The target is the biotin carboxyl carrier protein of an alphaproteobacterial acetyl-CoA carboxylase: MFKFRIDKEAIKELNDILRKNNLSEIEIKNGNRSIRLSRTPANISIPSNLTPVLDQSQDNKKIKKEQEKQDYSKKNCIKAPMLGTLYHASSPKAKPFIKEGSKIKAGDVIFIIEAMKTMNQVKSDRAGVVKKILVENGMPVEFDQDLLVIE

The starting design is a three-helix minibinder: SNSKMYKKILTAIIKILIIIIKILIKRFKRKIKRKKKKGEDSSRDEITLENAEQQLKMLEKILQENPDEEDLEAMLRFAMHFIKYLIKVLQ

Predicted complex (target, then binder):
Amino acid sequence: MFKFRIDKEAIKELNDILRKNNLSEIEIKNGNRSIRLSRTPANISIPSNLTPVLDQSQDNKKIKKEQEKQDYSKKNCIKAPMLGTLYHASSPKAKPFIKEGSKIKAGDVIFIIEAMKTMNQVKSDRAGVVKKILVENGMPVEFDQDLLVIE
Amino acid sequence: SNSKMYKKILTAIIKILIIIIKILIKRFKRKIKRKKKKGEDSSRDEITLENAEQQLKMLEKILQENPDEEDLEAMLRFAMHFIKYLIKVLQ
């Protein structure tokens, strides 16, 4: 039975997957059912994986004060809704969807993000005027990464 | 044989992650429904939901196309980050 048959090879592969994805444990809940997957009894590498190379917040940690609780909404940024490679146009020969100074409205296509060989349109979640585009054509983006500033 | 077992394990994990993604999307739909009942603006959330549903459909389609090991590993990484994002958006 798949559900109750666990062999060493399957466990080793699952552990490698957890390590590759910087995950120490996965817990899956569906109503009152739950499944928990754990990488290691040692747990010693988990803190390092949870701080993914410190890259995301090197500036945040050094500059960050307790004032992050204040409202810094003076920047209105549209964020990446998915991870992938960002393109400014639908094809290499096409004009970019937007440029600095463009007026956009909710639902307008502003970028393409390619993930797993699939081209996905990125639509603005709000209206505004493009003040600055933060990501260059052909560059990787992560979930929730700032893509552009609008006003 | 080991390669075939590995693909089966990756596929099973990805199917589990897709179930989690579906649950999180359902919770997000309920959040939007509650906002509409209160008369709150939900337009930004609806676009976020549309983007999330598009990504879920992408994962399901690729899984149906019998992906190789490299594709399965990419799907796993994508699904993990996608779940983290959905949890953040629900807060």

Binder helix 1 starts out against the target's N-terminal helix. Helices 2 and 3 cover a greasy patch formed by target Pro81, Met82, Leu83, Ala115, Met116 and Phe143, with Lys123, Asp125 and Asp144 at its rim. Every structure and binding outcome here is computed, not measured. Mutated residues are always the binder's, and the partners they touch are the target's.

We begin with p.Ile16Lys/p.Met80Phe. Ile16 in helix 1 rests on Ile28, and Met80 in helix 3 on Leu23 and Ile26. The double substitution is predicted to be neutral for affinity. Lys16 hydrogen-bonds to the Glu27 backbone and Phe80 finds Leu14, while binder Gln54 loses its bond to Asn120. Gains and losses may cancel, and we keep the starting design.

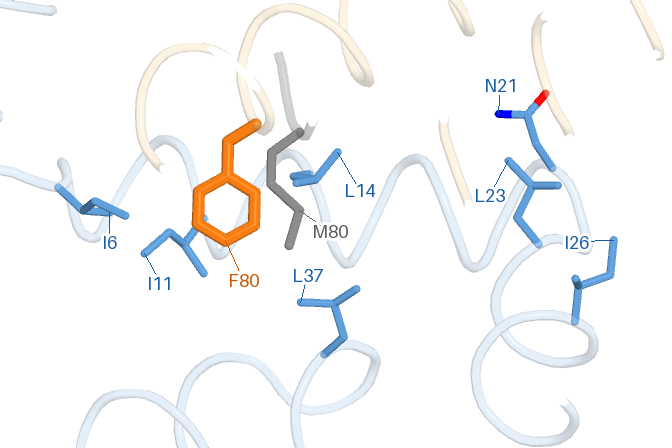
The p.Met80Phe site near target Leu14, Leu23 and Ile26, with the old side chain gray, the new one orange and target residues blue. Each close-up shows one of several predicted models, with close polar atoms joined by dashes; the description keeps to bonds found in a majority of the models.

Next is p.Ile23Ser/p.Phe78Val. Ile23 has no lasting partner, whereas Phe78 in helix 3 touches Met82, Leu83, Ala115, Met116 and Phe143. Per the model, the pair probably lowers affinity sharply. No reliable binding arrangement emerges. Valine is likely too small for the ring's place, though Ser23 could share the blame.

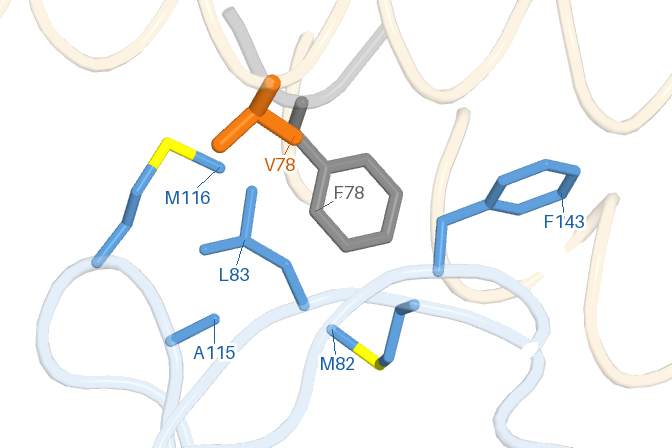
The p.Phe78Val site with target Met82, Leu83, Ala115, Met116 and Phe143.

In p.Ile47Ser/p.Arg77Val, helix 2's Ile47 lies against Asp125 and helix 3's Arg77 grazes Asn21. These mutations are expected to raise affinity, and the variant becomes the current lead. The binder docks differently, with Ser47 just brushing Asp125 and Val77 holding no regular partner. Those contacts explain neither the gain nor which mutation supplies it.

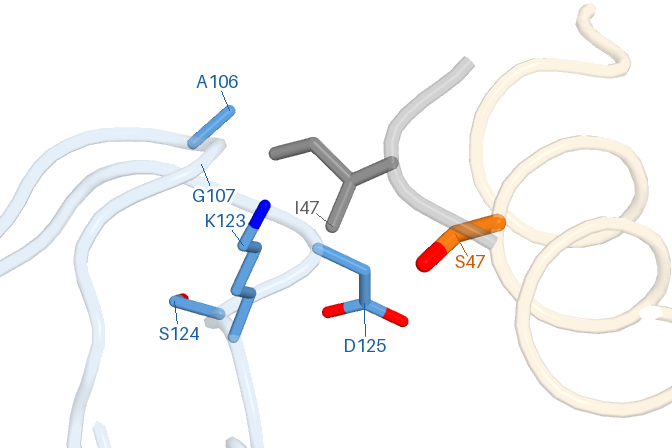
The p.Ile47Ser site with target Lys123, Ser124 and Asp125.

Then comes p.Ile19Leu/p.Asn51Ile. Ile19 makes no persistent contact, and Asn51 in helix 2 sits on Pro81. Predicted binding falls steeply. The model cannot place the binder with confidence; I suspect the loss of a polar group at 51, but the mutations are not separated.

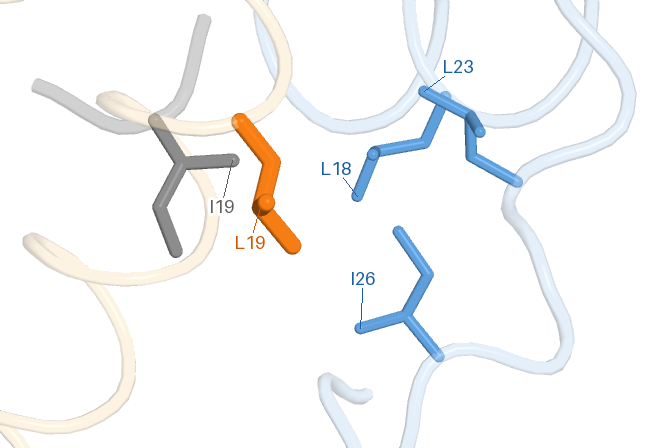
The p.Ile19Leu site with target Leu18, Leu23 and Ile26.

With p.Asn51Leu/p.Gln55Trp we change Asn51, on Pro81, together with Gln55, which hydrogen-bonds to the Pro81 backbone and touches Met82. In the current lead, the pair seems strongly unfavorable to modelled binding. Again there is no trustworthy complex. Replacing two amides with hydrophobic groups may leave target backbone unsatisfied, and tryptophan may crowd the site.

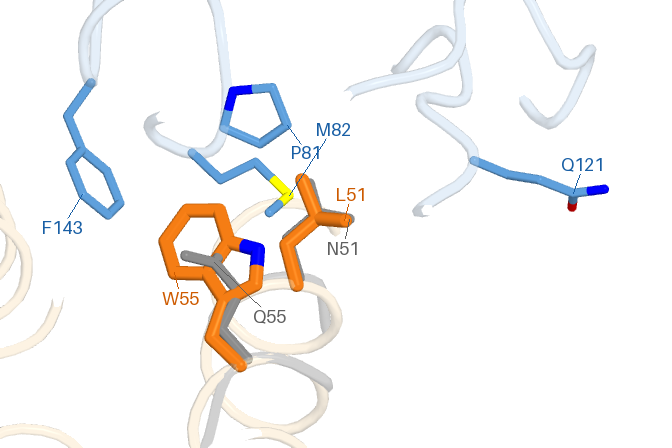
The p.Asn51Leu/p.Gln55Trp variant laid onto the earlier pose, with target Pro81, Met82, Gln121 and Phe143.

The mutation p.Arg44Glu reverses a charge in helix 2. Arg44 hydrogen-bonds to Asn76 and lies against Arg126 despite their like charges. The substitution reduces predicted affinity. Glu44 holds on to nothing, perhaps because it is shorter and repelled by nearby Asp125.

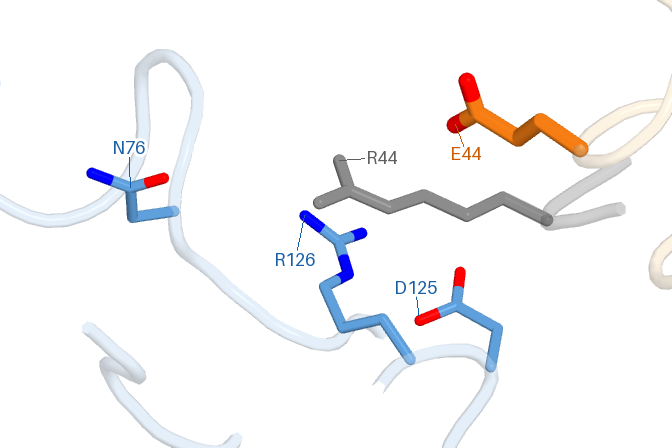
The p.Arg44Glu site with target Asn76, Asp125 and Arg126.

For p.Phe78Leu/p.Phe82Tyr, both old rings belong to helix 3: Phe78 fills the greasy patch and Phe82 leans on Phe143. Per the model, affinity probably drops a long way. No dependable docking is found. Leucine offers less surface and tyrosine adds a hydroxyl, and either could spoil the fit.

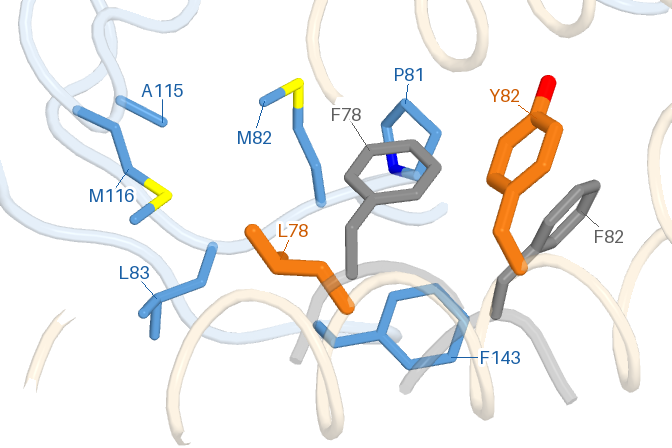
The p.Phe78Leu/p.Phe82Tyr sites with target Met82, Leu83, Met116 and Phe143.

Now p.Asn51His changes the residue on Pro81 by itself. It is expected to raise affinity, and joins the current lead. His51 keeps Pro81, reaches Lys123 and hydrogen-bonds to that residue's backbone, while binder Glu50 gains a salt bridge to Lys123. An imidazole can both pack and hydrogen-bond, which plausibly explains why it suits a position where the purely aliphatic replacements appeared in poor variants.

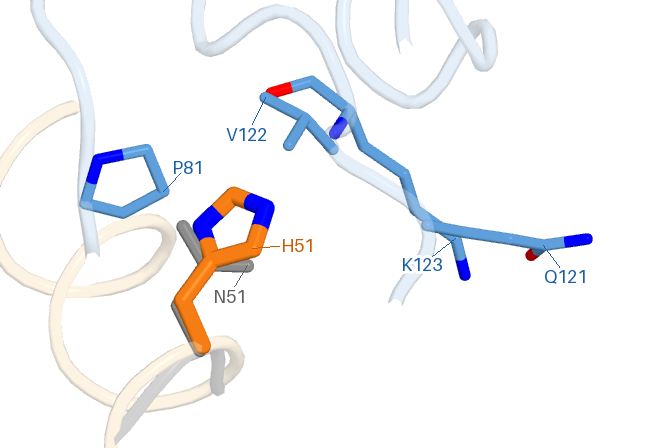
The p.Asn51His site, old binder laid onto the new pose, with target Pro81, Val122 and Lys123.

In helix 3, p.His81Gln replaces a ring touching Leu83 and Phe143. Predicted binding stays put, as does the current lead. Gln81 keeps both partners, so aromaticity seems dispensable here.

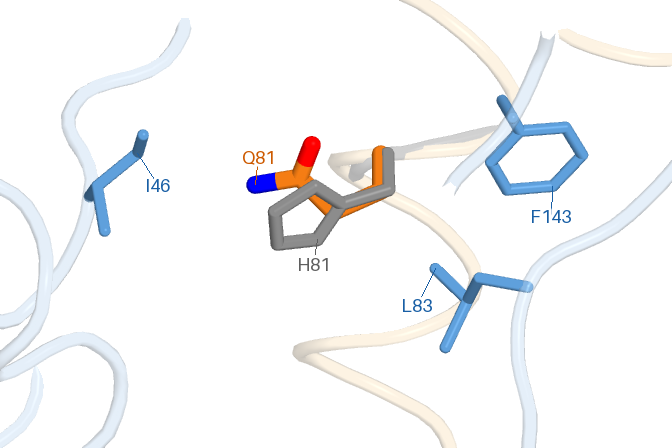
The p.His81Gln site, old binder laid onto the new pose, with target Leu83 and Phe143.

The mutation p.Ile62Thr alters a helix 2 residue resting on Met116. It appears unfavorable to computed binding. Thr62 still reaches Met116, but a smaller, polar side chain presumably covers the methionine less well.

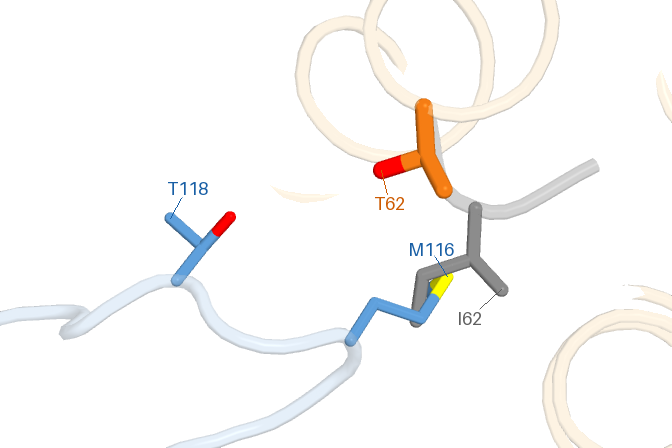
The p.Ile62Thr site with target Met116 and Thr118.

With p.Val77Tyr, we enlarge a residue that has no consistent partner. The substitution is neutral for predicted affinity, and Val77 stays. The tyrosine only skims Leu83, probably burying too little to matter.

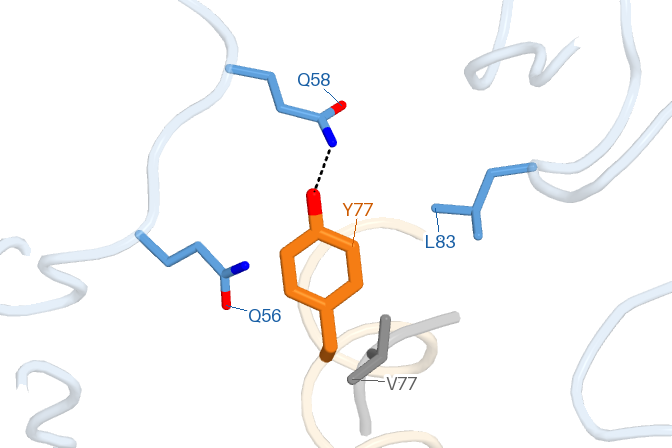
The p.Val77Tyr site with target Gln56, Gln58 and Leu83.

Next, p.Phe82His swaps the ring that meets Phe143. Per the model, it probably lowers affinity greatly. His82 still touches Phe143, and binder Met80 even picks up Ile44 and Ile46 as the complex adjusts. Contact alone is evidently insufficient; the position may need a large, nonpolar ring.

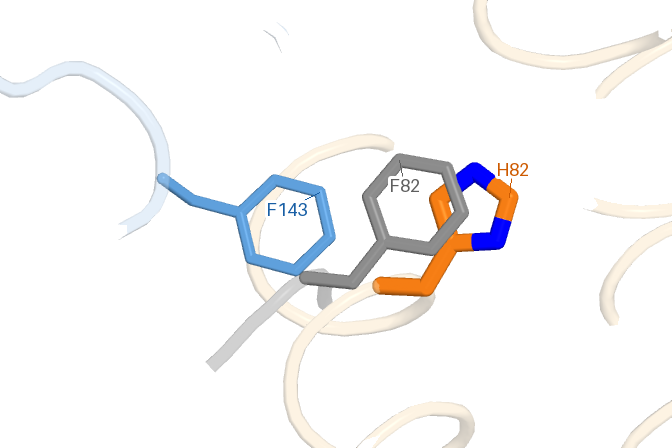
The p.Phe82His site with target Phe143.

The reversion p.Ser47Ile acts on a serine now lying against Asp125. It is expected to raise affinity, and is carried forward. Ile47 spans Lys123 and Asp125, binder Arg44 gains a salt bridge to Asp125, and His51 adds Val122, although binder Leu59 leaves Met116. Isoleucine probably packs along the aliphatic stems of the charged residues. This hints that Val77 drove the earlier paired gain, though the background has since changed.

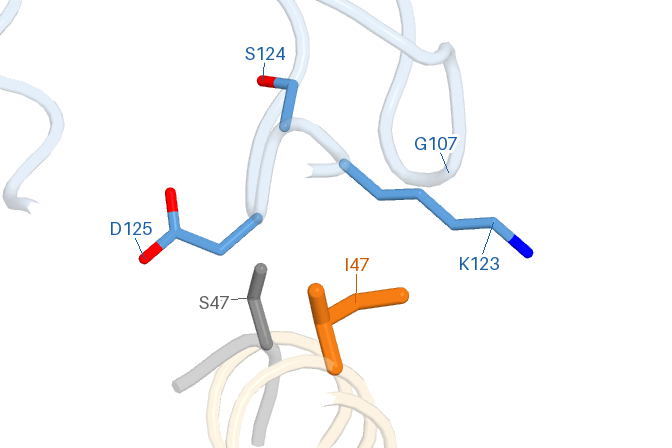
The p.Ser47Ile site with target Gly107, Lys123, Ser124 and Asp125.

Then p.Phe82Ile puts a branched chain in place of Phe143's aromatic partner. Modelled binding goes down steeply. Ile82 has no lasting contact, and binder Tyr85 slips off Asp144. Taken with histidine, this suggests that neither grease nor a ring is enough alone, and phenylalanine supplies both.

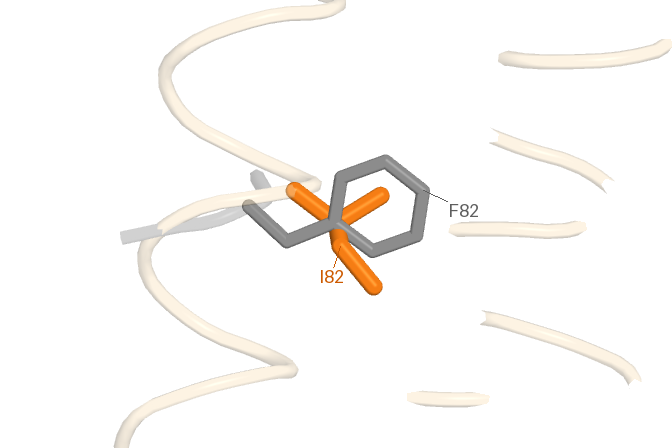
The p.Phe82Ile site, with the old binder laid onto the new pose.

In helix 1, p.Ile13Leu changes a residue nestled against Ile28 and Leu37. It seems inconsequential for predicted binding and is not kept. Leu13 loses those partners, but binder Leu17 finds Leu14 and Met80 finds Ala10, which may compensate.

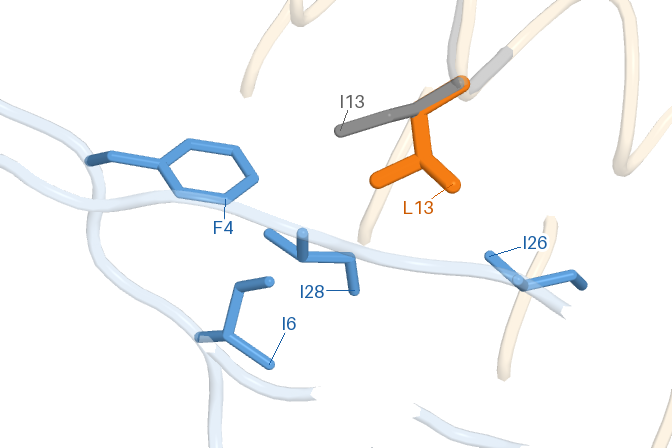
The p.Ile13Leu site, old binder laid onto the new pose, with target Phe4, Ile6, Ile26 and Ile28.

The mutation p.Leu17Val shortens a helix 1 residue that only brushes Ile44. The substitution is neutral for computed affinity, so the current lead stands. Val17 touches nothing consistently, and there was probably little to lose. Binder Arg44 also gives up its Asp125 salt bridge without evident cost.

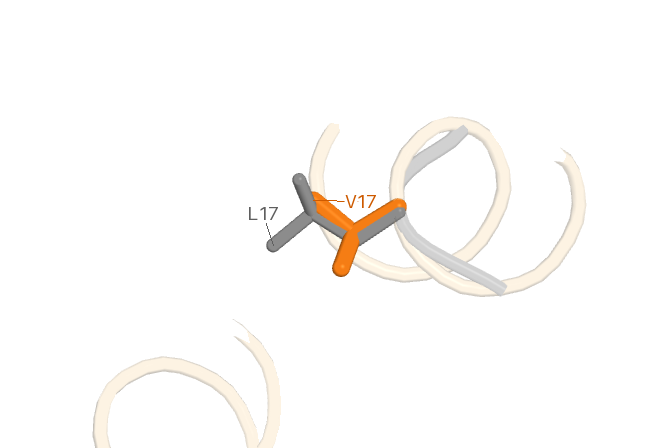
The p.Leu17Val site, with the old binder laid onto the new pose.

With p.Ile23Val, we trim a helix 1 residue lacking a regular partner. Per the model, it probably does not alter affinity, and it is not adopted. Val23 meets Phe2, a contact apparently too peripheral to count.

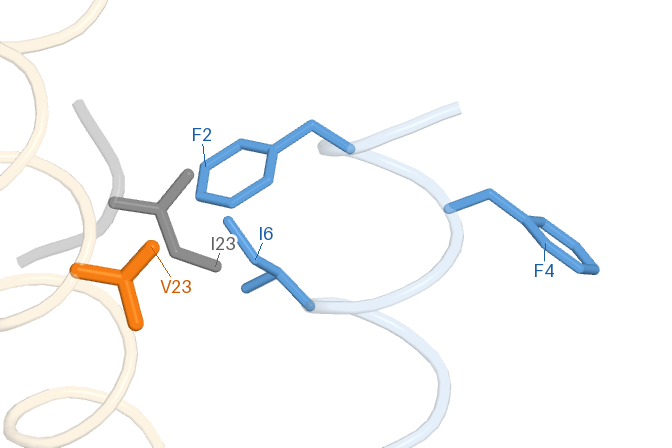
The p.Ile23Val site with target Phe2, Phe4 and Ile6.

The best design overall carries p.Asn51His/p.Arg77Val, with Ile47 restored. It has a confidently modelled interface and is predicted to bind far better than the starting design: SNSKMYKKILTAIIKILIIIIKILIKRFKRKIKRKKKKGEDSSRDEITLEHAEQQLKMLEKILQENPDEEDLEAMLVFAMHFIKYLIKVLQ

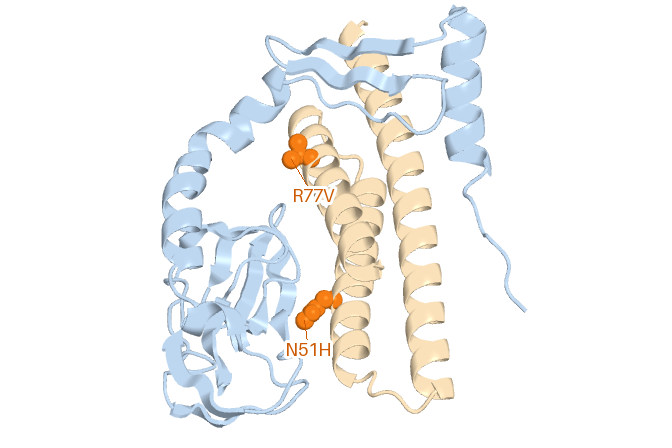
The whole final complex, target pale blue and binder pale orange, with the side chains that differ from the start as orange spheres.

The predictions favor a hydrophobic center on helix 3. Keep Phe82 against target Phe143, avoiding both polar rings and aliphatic replacements. Keep Phe78 in the patch around target Met82, Leu83 and Met116, remembering that its replacements were only tested alongside other mutations. Target Met116 also prefers isoleucine to threonine at binder position 62.

Along helix 2, the predictions favor packing combined with backbone hydrogen bonds: His51 to target Lys123 and, less directly tested, Gln55 to target Pro81. Purely greasy replacements there look risky. At the charged rim, they favor Ile47 across target Lys123 and Asp125, Glu50 paired with Lys123, and arginine over glutamate at 44. Position 77 accepts valine or tyrosine, 81 accepts histidine or glutamine, and conservative changes at 13, 17 and 23 in helix 1 make little predicted difference.